Researcher: The target is a DUF3630 domain-containing protein: MEIQISETSDWQLFAAIAETLEHGLNGEWAVKADGLDQRYWDLLVEGQTLTLHLEHYLGISLLMPGQGESLEGLSDLGLRAYRLVVPFVR

The starting antibody Fv, numbered sequentially along each chain, is: VH: QVQLVQSGAEVKKPGASVKVSCKASGYTFVVHMIHWVRQAPGQGLEWMGYIFAKYGITKYNEKFKGKATMTSDTSASTAYMELSSLRSDDTAVYYCARANLTSMALDYWGQGTTVTVSS VL: DIVMTQSPSTLSASVGDRVTITCKASQSIGDDLAWYQQKPGKAPKLLISDASTLESGVPSRFSGSGSGTEFTLTISSLQPDDFATYFCQQLFESPYTFGQGTKLEIK

Predicted structure:
Amino acid sequence: MEIQISETSDWQLFAAIAETLEHGLNGEWAVKADGLDQRYWDLLVEGQTLTLHLEHYLGISLLMPGQGESLEGLSDLGLRAYRLVVPFVR
Amino acid sequence: QVQLVQSGAEVKKPGASVKVSCKASGYTFVVHMIHWVRQAPGQGLEWMGYIFAKYGITKYNEKFKGKATMTSDTSASTAYMELSSLRSDDTAVYYCARANLTSMALDYWGQGTTVTVSS
Amino acid sequence: DIVMTQSPSTLSASVGDRVTITCKASQSIGDDLAWYQQKPGKAPKLLISDASTLESGVPSRFSGSGSGTEFTLTISSLQPDDFATYFCQQLFESPYTFGQGTKLEIK
């Protein structure tokens, strides 16, 4: 399940979100894959993976465990992550 | 040991501006958001916005956009809030508070700064 | 904006009483709810986070419960130090609104 946090591809915003997720979920970054115009960072939390994604023209999004396209489909981890990124939405 | 110490009370005339400071100690200042909350005389608490100092990110309650400007000085571990074009209904106590990293609840508060606007 | 409605607005009680204060959200906020205590002339103090998690240093006579839209703060045996105003705050979405407050007075 993927949630768009921002249409802006700002690296400082990406870093703020990443640090907030790491601290708030007590997670560990298992993968940091950087391309020319993209970044895919995998946060490991309690045996599950969250992916923070930056694409230059599409912005910043978070891929979480869960089903469907609504907040009601989020796992407990997904809901905790959502609360932590709400400050950065827009 | 965590402490937020705010600047002293201010008395202002309508149309003036004021800048309230909030100095943090006892923790890593830059990794916590600092929120600003106001309380008018005899009234409840009203959320104004926050600053995330490490990244210079701010968010404002729409009610206070254009009224309040939140800034920080990370080398001094200090957050600031400036209120512009003061009116009598800006008379209030203004608090800074630290957001907990997990719950986002306001776990430590400054002592408050009384701003009085009178003609 | 999510409206937080507290009840009662004023509560009179005696030392040793069990008291309950309620907070209702205008939409579901999960457990993203904090409780604060404020004494006259002082800053608010965080008591409860995540609807039910007692903050460090807060006496165990305080407890919180609820989820979704209805929340309660309970003081199991009221002490003289507990006469204050209590606020709830939702932390689900901006603006992070407070309830209007409940003043707990000595009877």

Modeller: All structures and binding outcomes here are computed predictions, not measurements.

Researcher: The first trial is light p.Leu91Val, in CDR-L3, where the leucine only grazes target Arg83. I'm curious whether the target is predicted to be held more firmly.

Modeller: No, about as firmly. Valine grazes Arg83 too, and the backbone of heavy Ser103 gains a hydrogen bond to that arginine, with no evident benefit. The starting design remains the template, meaning the best design so far.

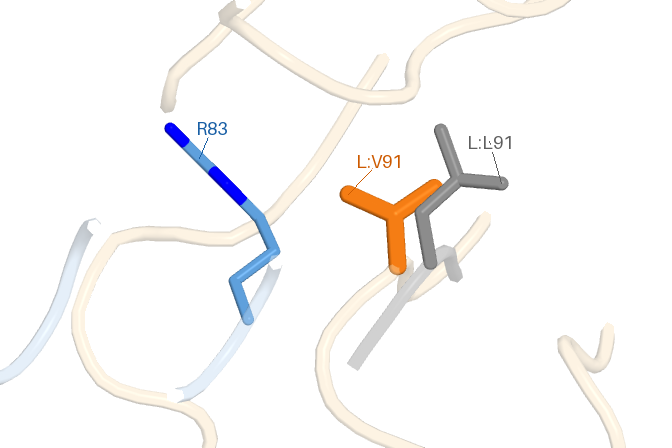
Light p.Leu91Val beside target Arg83, with the old side chain gray, the new one orange and target residues blue. Dashes in these pictures mark polar contacts in a single prediction; the description keeps to bonds found in a majority of the models.

Researcher: Next is heavy p.Tyr55Phe + light p.Phe92Leu. The tyrosine lies against target Ala15 and Ala16, hydrogen bonding to Glu19 and the Ala15 backbone; the phenylalanine brushes target Val86. Is this a stronger or weaker predicted binder?

Modeller: A weaker one, with no reliable pose. Phenylalanine lacks tyrosine's hydroxyl, so lost hydrogen bonding is a plausible cause, though the light change may contribute.

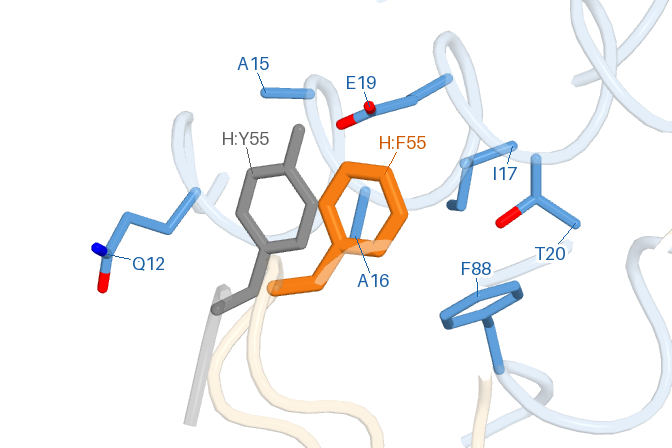
Heavy p.Tyr55Phe overlaid on the template's pose, near target Ala15, Ala16 and Glu19.

Researcher: Consider heavy p.Phe52Leu + p.Tyr55Phe + p.Ile57Arg, all in CDR-H2. Alongside that tyrosine, Phe52 contacts target Ala16 and Phe88, and Ile57 contacts target Leu13 and Phe88. Should we expect a gain of binding?

Modeller: No, a loss is predicted, and the pose is uncertain. Shrinking one side chain and charging another probably suits this nonpolar patch poorly, and the hydroxyl is missing again.

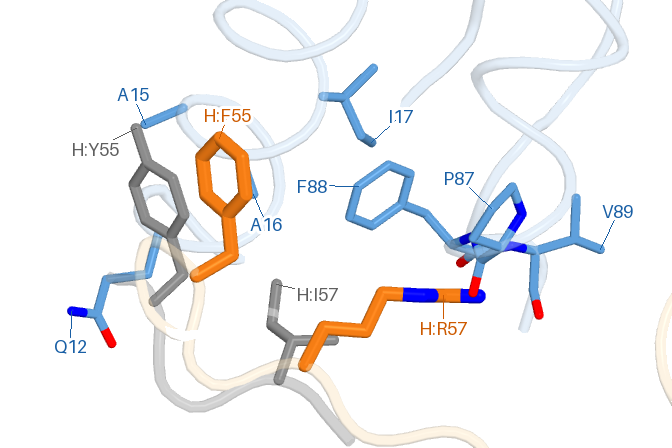
Heavy p.Tyr55Phe + p.Ile57Arg overlaid on the template's pose, near target Ala15, Ala16 and Phe88.

Researcher: Heavy p.Val31Asp + p.Tyr55Arg + p.Ile57Tyr alters two of those positions, plus a CDR-H1 valine resting on target His23. Would it bind less well in the model?

Modeller: Yes, less well. There is no dependable structure to explain it, but two new charges and a bulkier ring may disturb close packing against the target's helices.

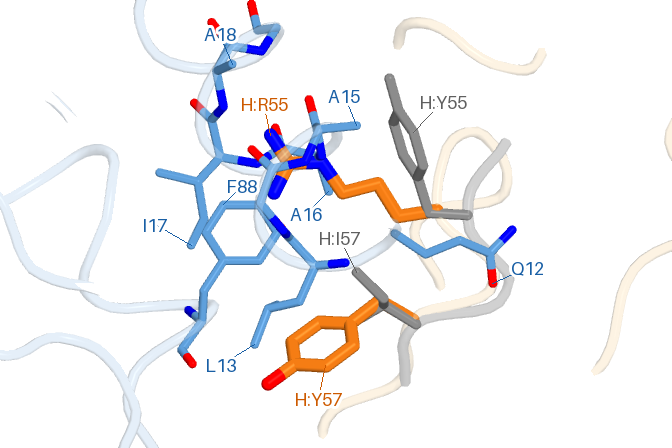
Heavy p.Tyr55Arg + p.Ile57Tyr overlaid on the template's pose, near target Leu13, Ala16, Glu19 and Phe88.

Researcher: Take heavy p.Val31Asn + heavy p.Met33Glu + light p.Asp50Trp. The valine meets target His23, the methionine covers target Pro87 and Phe88, and the aspartate forms a salt bridge with target Arg83. Does this reduce predicted binding?

Modeller: Yes, it does. The new contacts are unclear, but glutamate would bring charge to a nonpolar surface, and tryptophan cannot form the salt bridge. Either could be costly.

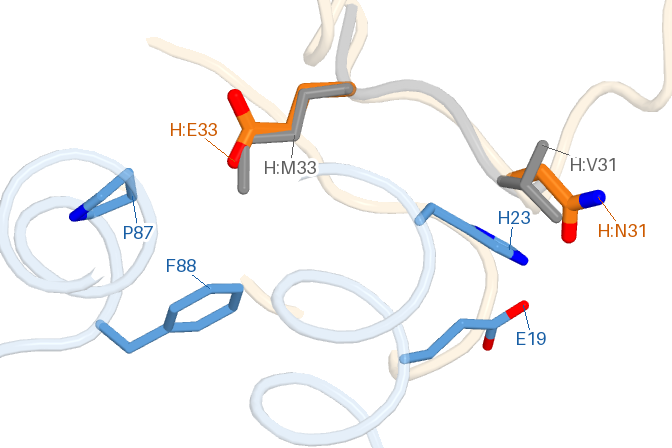
Heavy p.Val31Asn + p.Met33Glu overlaid on the template's pose, near target His23, Pro87 and Phe88.

Researcher: Heavy p.Tyr55Met + p.Thr102Gln replaces the tyrosine bonded to target Glu19 and a CDR-H3 threonine whose backbone bonds to target Arg83. I'd appreciate your view: is a firmer hold expected?

Modeller: No, a looser one, without a trustworthy placement. A backbone bond can in principle survive substitution, so I suspect the lost ring and hydroxyl, though the changes aren't separated.

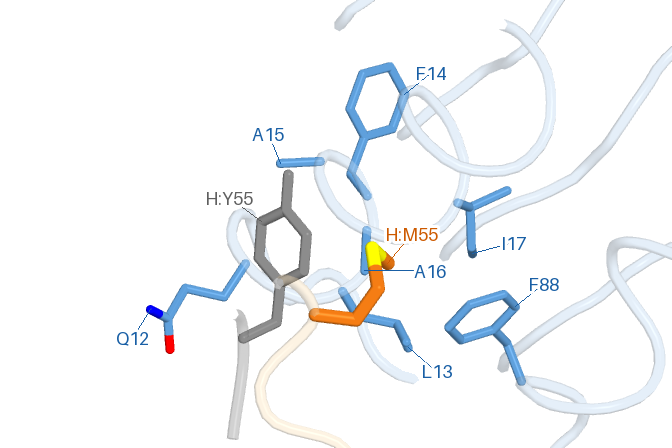
Heavy p.Tyr55Met overlaid on the template's pose, near target Gln12, Ala15 and Ala16.

Researcher: In heavy p.Met33Ile + p.Tyr50Gly, both original residues sit against target Pro87, and the tyrosine hydrogen bonds to its backbone. Which describes the prediction better, stronger or weaker?

Modeller: Weaker, and the model settles on no convincing arrangement. Glycine removes the whole side chain and isoleucine has less reach than methionine, which probably leaves Pro87 poorly covered.

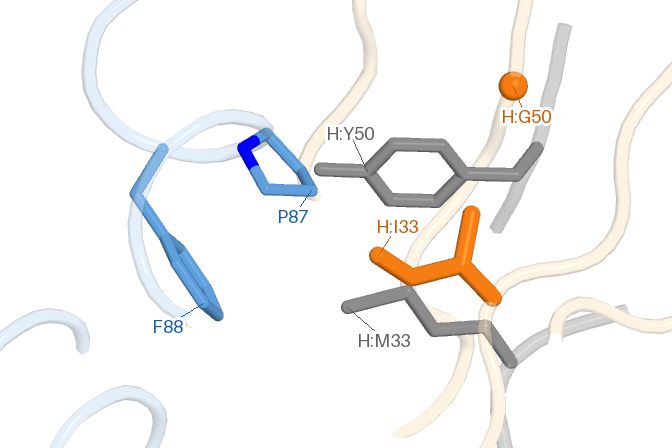
Heavy p.Met33Ile + p.Tyr50Gly beside target Pro87 and Phe88.

Researcher: Light p.Phe92Ala + p.Ser94Leu changes two CDR-L3 residues that only skim target Val86. Should it count as a predicted gain-of-binding variant?

Modeller: Yes, the predicted gain is large, and this becomes the template. Light Leu94 rests on target Pro87, while light Ala92 brushes target Tyr82 and Val86. Leucine's nonpolar contact with the proline ring is a likely reason, but removing the bulky phenylalanine may also help.

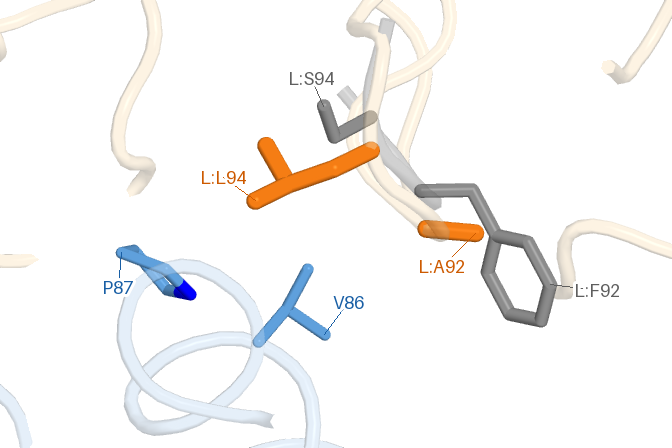
Light p.Phe92Ala + p.Ser94Leu beside target Val86 and Pro87.

Researcher: Light p.Asp32Phe, in CDR-L1, replaces an aspartate that lies against target Arg83 and forms a salt bridge with it. Would you expect it to bind less well?

Modeller: No, it is predicted to bind better, and the change is carried forward. Phenylalanine keeps contact with Arg83 and reaches target Leu79. Covering the leucine and the arginine's long side chain apparently outweighs the charge pair, perhaps because light Asp50 still provides one.

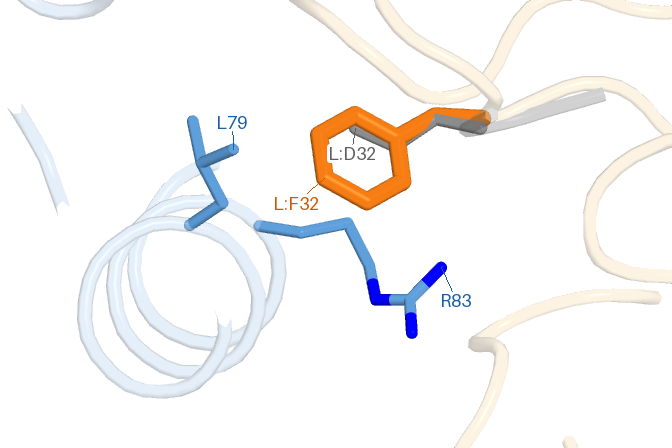
Light p.Asp32Phe beside target Leu79 and Arg83.

Researcher: Heavy p.Lys54Leu + light p.Asp50Gly replaces the salt-bridge partners of target Glu19 and Arg83, respectively. Does that reduce computed binding?

Modeller: Yes, greatly, and no credible pose emerges. Neither replacement can pair with a charge, and with light Asp32 already gone, Arg83 loses its remaining acidic partner. That may explain the drop, though I can't say which bridge matters more.

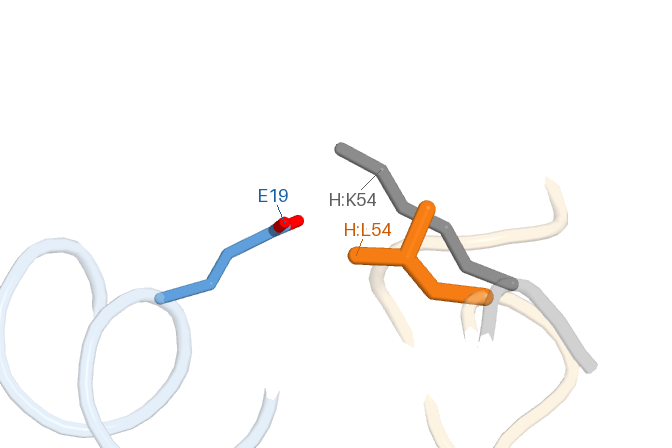
Heavy p.Lys54Leu overlaid on the template's pose, near target Glu19.

Researcher: In the current template, the backbone of heavy Ser103 hydrogen bonds to target Arg83. I wonder whether heavy p.Ser103Ala gives a firmer predicted grip.

Modeller: No, a less firm one. Alanine keeps the backbone bond, so the contacts don't explain the result. The serine hydroxyl might help shape CDR-H3, but that is conjecture.

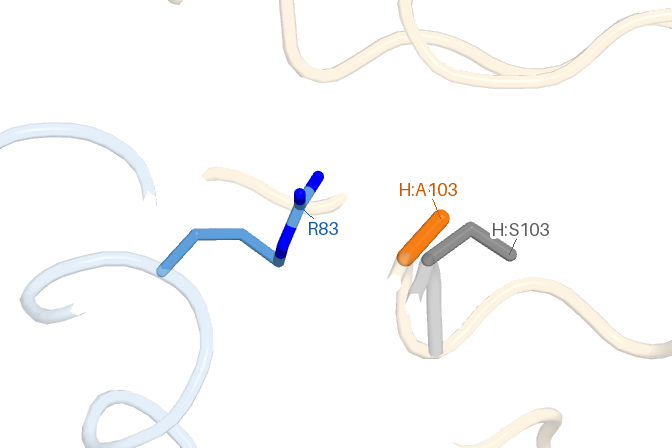
Heavy p.Ser103Ala beside target Arg83.

Researcher: Now heavy p.Val31Leu + heavy p.Met104Leu + light p.Asp50Phe. The valine touches target His23, the methionine lies on target Arg83 and Leu84, and the aspartate pairs with Arg83. Is the modelled binder stronger or weaker?

Modeller: Weaker. Heavy Leu31 shifts to target Glu19, heavy Leu104 meets target Leu84 and Pro87, and light Phe50 finds no lasting contact. Heavy Thr102 also loses its backbone bond to Arg83. A poorer hold on that arginine seems the likeliest cause.

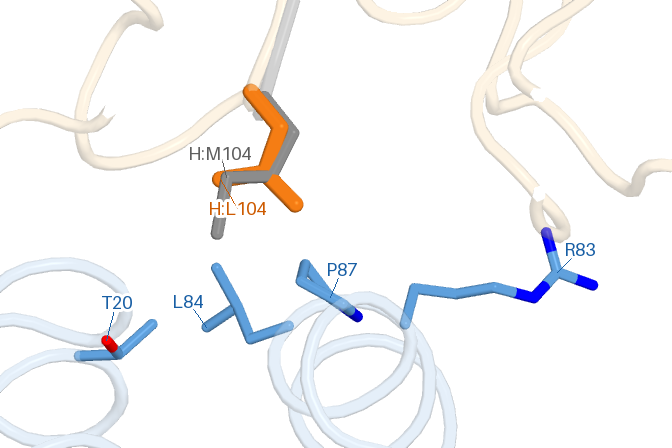
Heavy p.Met104Leu among target Thr20, Arg83, Leu84 and Pro87.

Researcher: Heavy p.Val31Lys changes only the valine on target His23. Does the model make this a gain of binding?

Modeller: No, predicted binding is about neutral, so the template keeps valine. Lysine also leans on His23, and light Phe32 picks up target Leu71. Lysine's hydrocarbon stretch may simply stand in for valine.

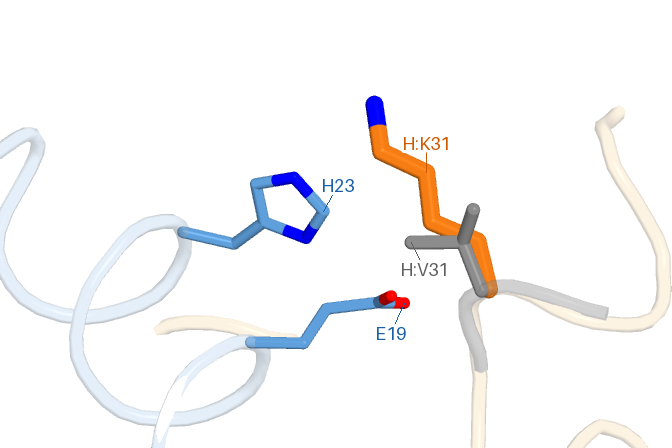
Heavy p.Val31Lys beside target Glu19 and His23.

Researcher: Heavy p.Ser103Leu returns to the serine whose backbone bonds to target Arg83. Would it be predicted to bind less well?

Modeller: Yes, far less well. The bond disappears and leucine hardly reaches the arginine. Its bulk probably displaces the loop. Since alanine also falls short, the position seems to prefer something both small and polar.

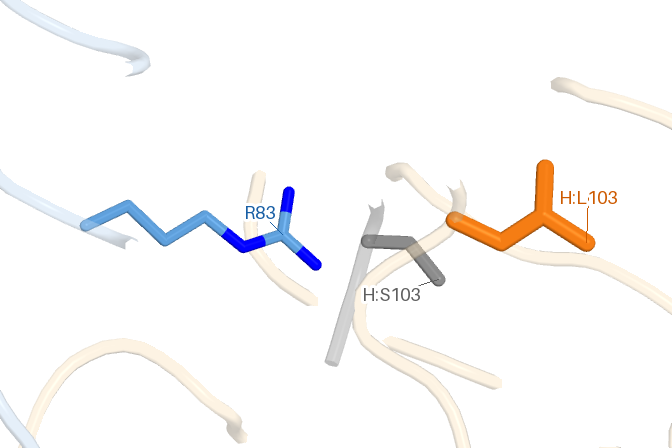
Heavy p.Ser103Leu beside target Arg83.

Researcher: Consider heavy p.Tyr50Phe + heavy p.Tyr55Phe + light p.Leu94Phe. The tyrosines hydrogen bond to the target's Pro87 backbone and Glu19, respectively, and the leucine sits on Pro87. Is predicted binding reduced?

Modeller: Yes, it is. Heavy Phe50 stays on Pro87 and heavy Phe55 lies along target Gln12, Ala15, Ala16 and Glu19, but both hydrogen bonds vanish. Light Phe94 leaves Pro87 and merely grazes target Val86. Any of these losses could contribute.

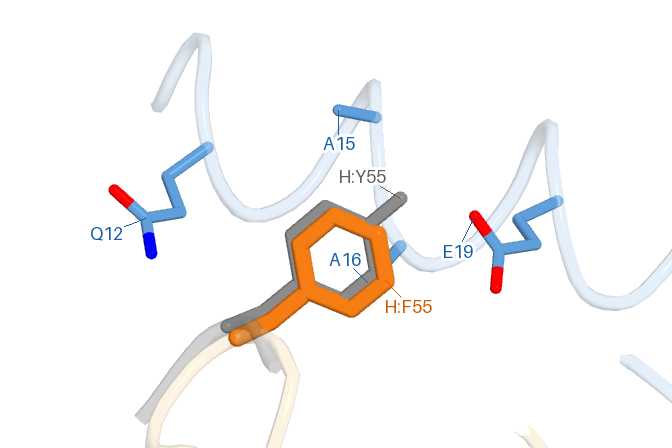
Heavy p.Tyr55Phe beside target Gln12, Ala15, Ala16 and Glu19.

Researcher: Heavy p.Tyr50Val + p.Lys54Tyr replaces the tyrosine on target Pro87 and the lysine paired with target Glu19. I'm curious whether the model has the target bound more firmly.

Modeller: No, less firmly. Neither new residue keeps a stable contact, and light Leu94 loses Pro87. Heavy Lys59 settles against that proline, moving its hydrogen bond from the backbone of Pro87 to that of target Val89, which apparently fails to compensate.

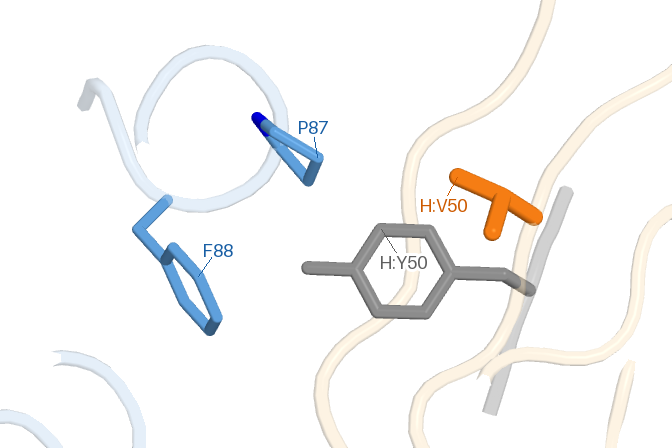
Heavy p.Tyr50Val beside target Pro87 and Phe88.

Researcher: Take heavy p.Val30Thr + heavy p.Val31Lys + light p.Gly30Leu. Neither residue 30 touches the target consistently, while heavy Val31 rests on target His23. Should we expect this variant to gain binding?

Modeller: Yes, a gain is predicted, and all three changes enter the template. Light Leu30 reaches target Leu71, heavy Thr30 brushes target Glu19, and heavy Lys31 stays on His23. Since the lysine alone is neutral, the new contact between leucines is the likeliest reason, although threonine may contribute.

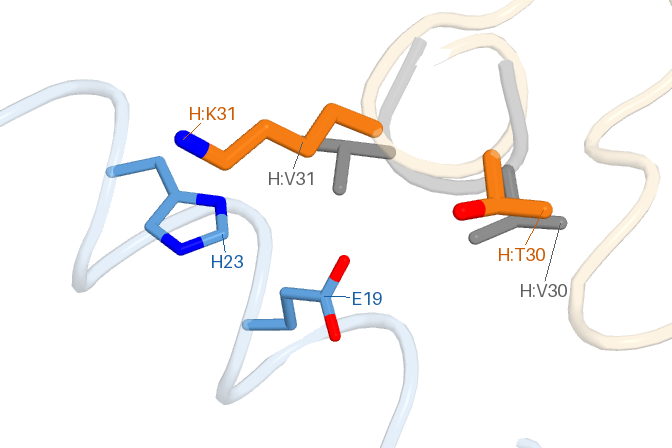
Heavy p.Val30Thr + p.Val31Lys beside target Glu19 and His23.

Researcher: Which design ranks best overall?

Modeller: That one, with far better predicted binding than the start and a confidently modelled interface. It carries heavy p.Val30Thr + p.Val31Lys and light p.Gly30Leu + p.Asp32Phe + p.Phe92Ala + p.Ser94Leu.

Its sequence is: VH: QVQLVQSGAEVKKPGASVKVSCKASGYTFTKHMIHWVRQAPGQGLEWMGYIFAKYGITKYNEKFKGKATMTSDTSASTAYMELSSLRSDDTAVYYCARANLTSMALDYWGQGTTVTVSS VL: DIVMTQSPSTLSASVGDRVTITCKASQSILDFLAWYQQKPGKAPKLLISDASTLESGVPSRFSGSGSGTEFTLTISSLQPDDFATYFCQQLAELPYTFGQGTKLEIK

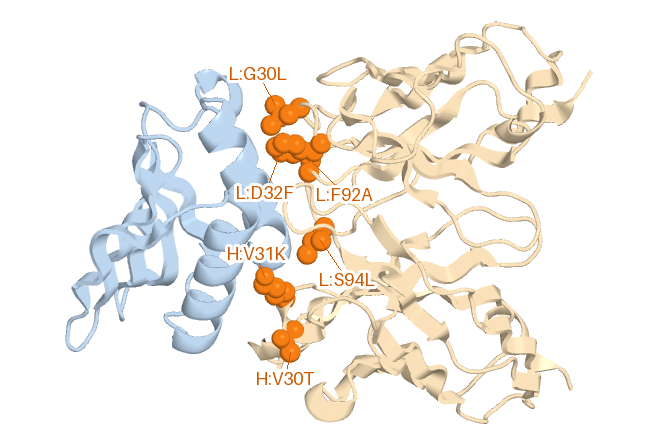
The whole final complex, with the target pale blue, the binder pale orange and side chains that differ from the start as orange spheres.

Researcher: What does this target want from a binder?

Modeller: The predictions favor broader nonpolar contact from the light chain: Leu30 on target Leu71, Phe32 across target Leu79, Tyr82 and Arg83, and Leu94 on target Pro87, accompanied by a small residue at 92. Of these, only Phe32 is tested alone.

On the heavy chain, they favor keeping Met33, Phe52 and Ile57 around target Phe88, Met104 on target Leu84, and tyrosines at 50 and 55, which offer both packing and hydrogen bonds. They also favor complementary charges, with heavy Lys54 facing target Glu19 and light Asp50 facing target Arg83. These preferences are inferred from combined changes.

The backbones of heavy Thr102 and Ser103 hold Arg83 as well, and serine fares better at 103 than either replacement. The predictions argue against bulk there, new charges against the nonpolar patch around target Pro87 and Phe88, and stripping away both remaining salt bridges.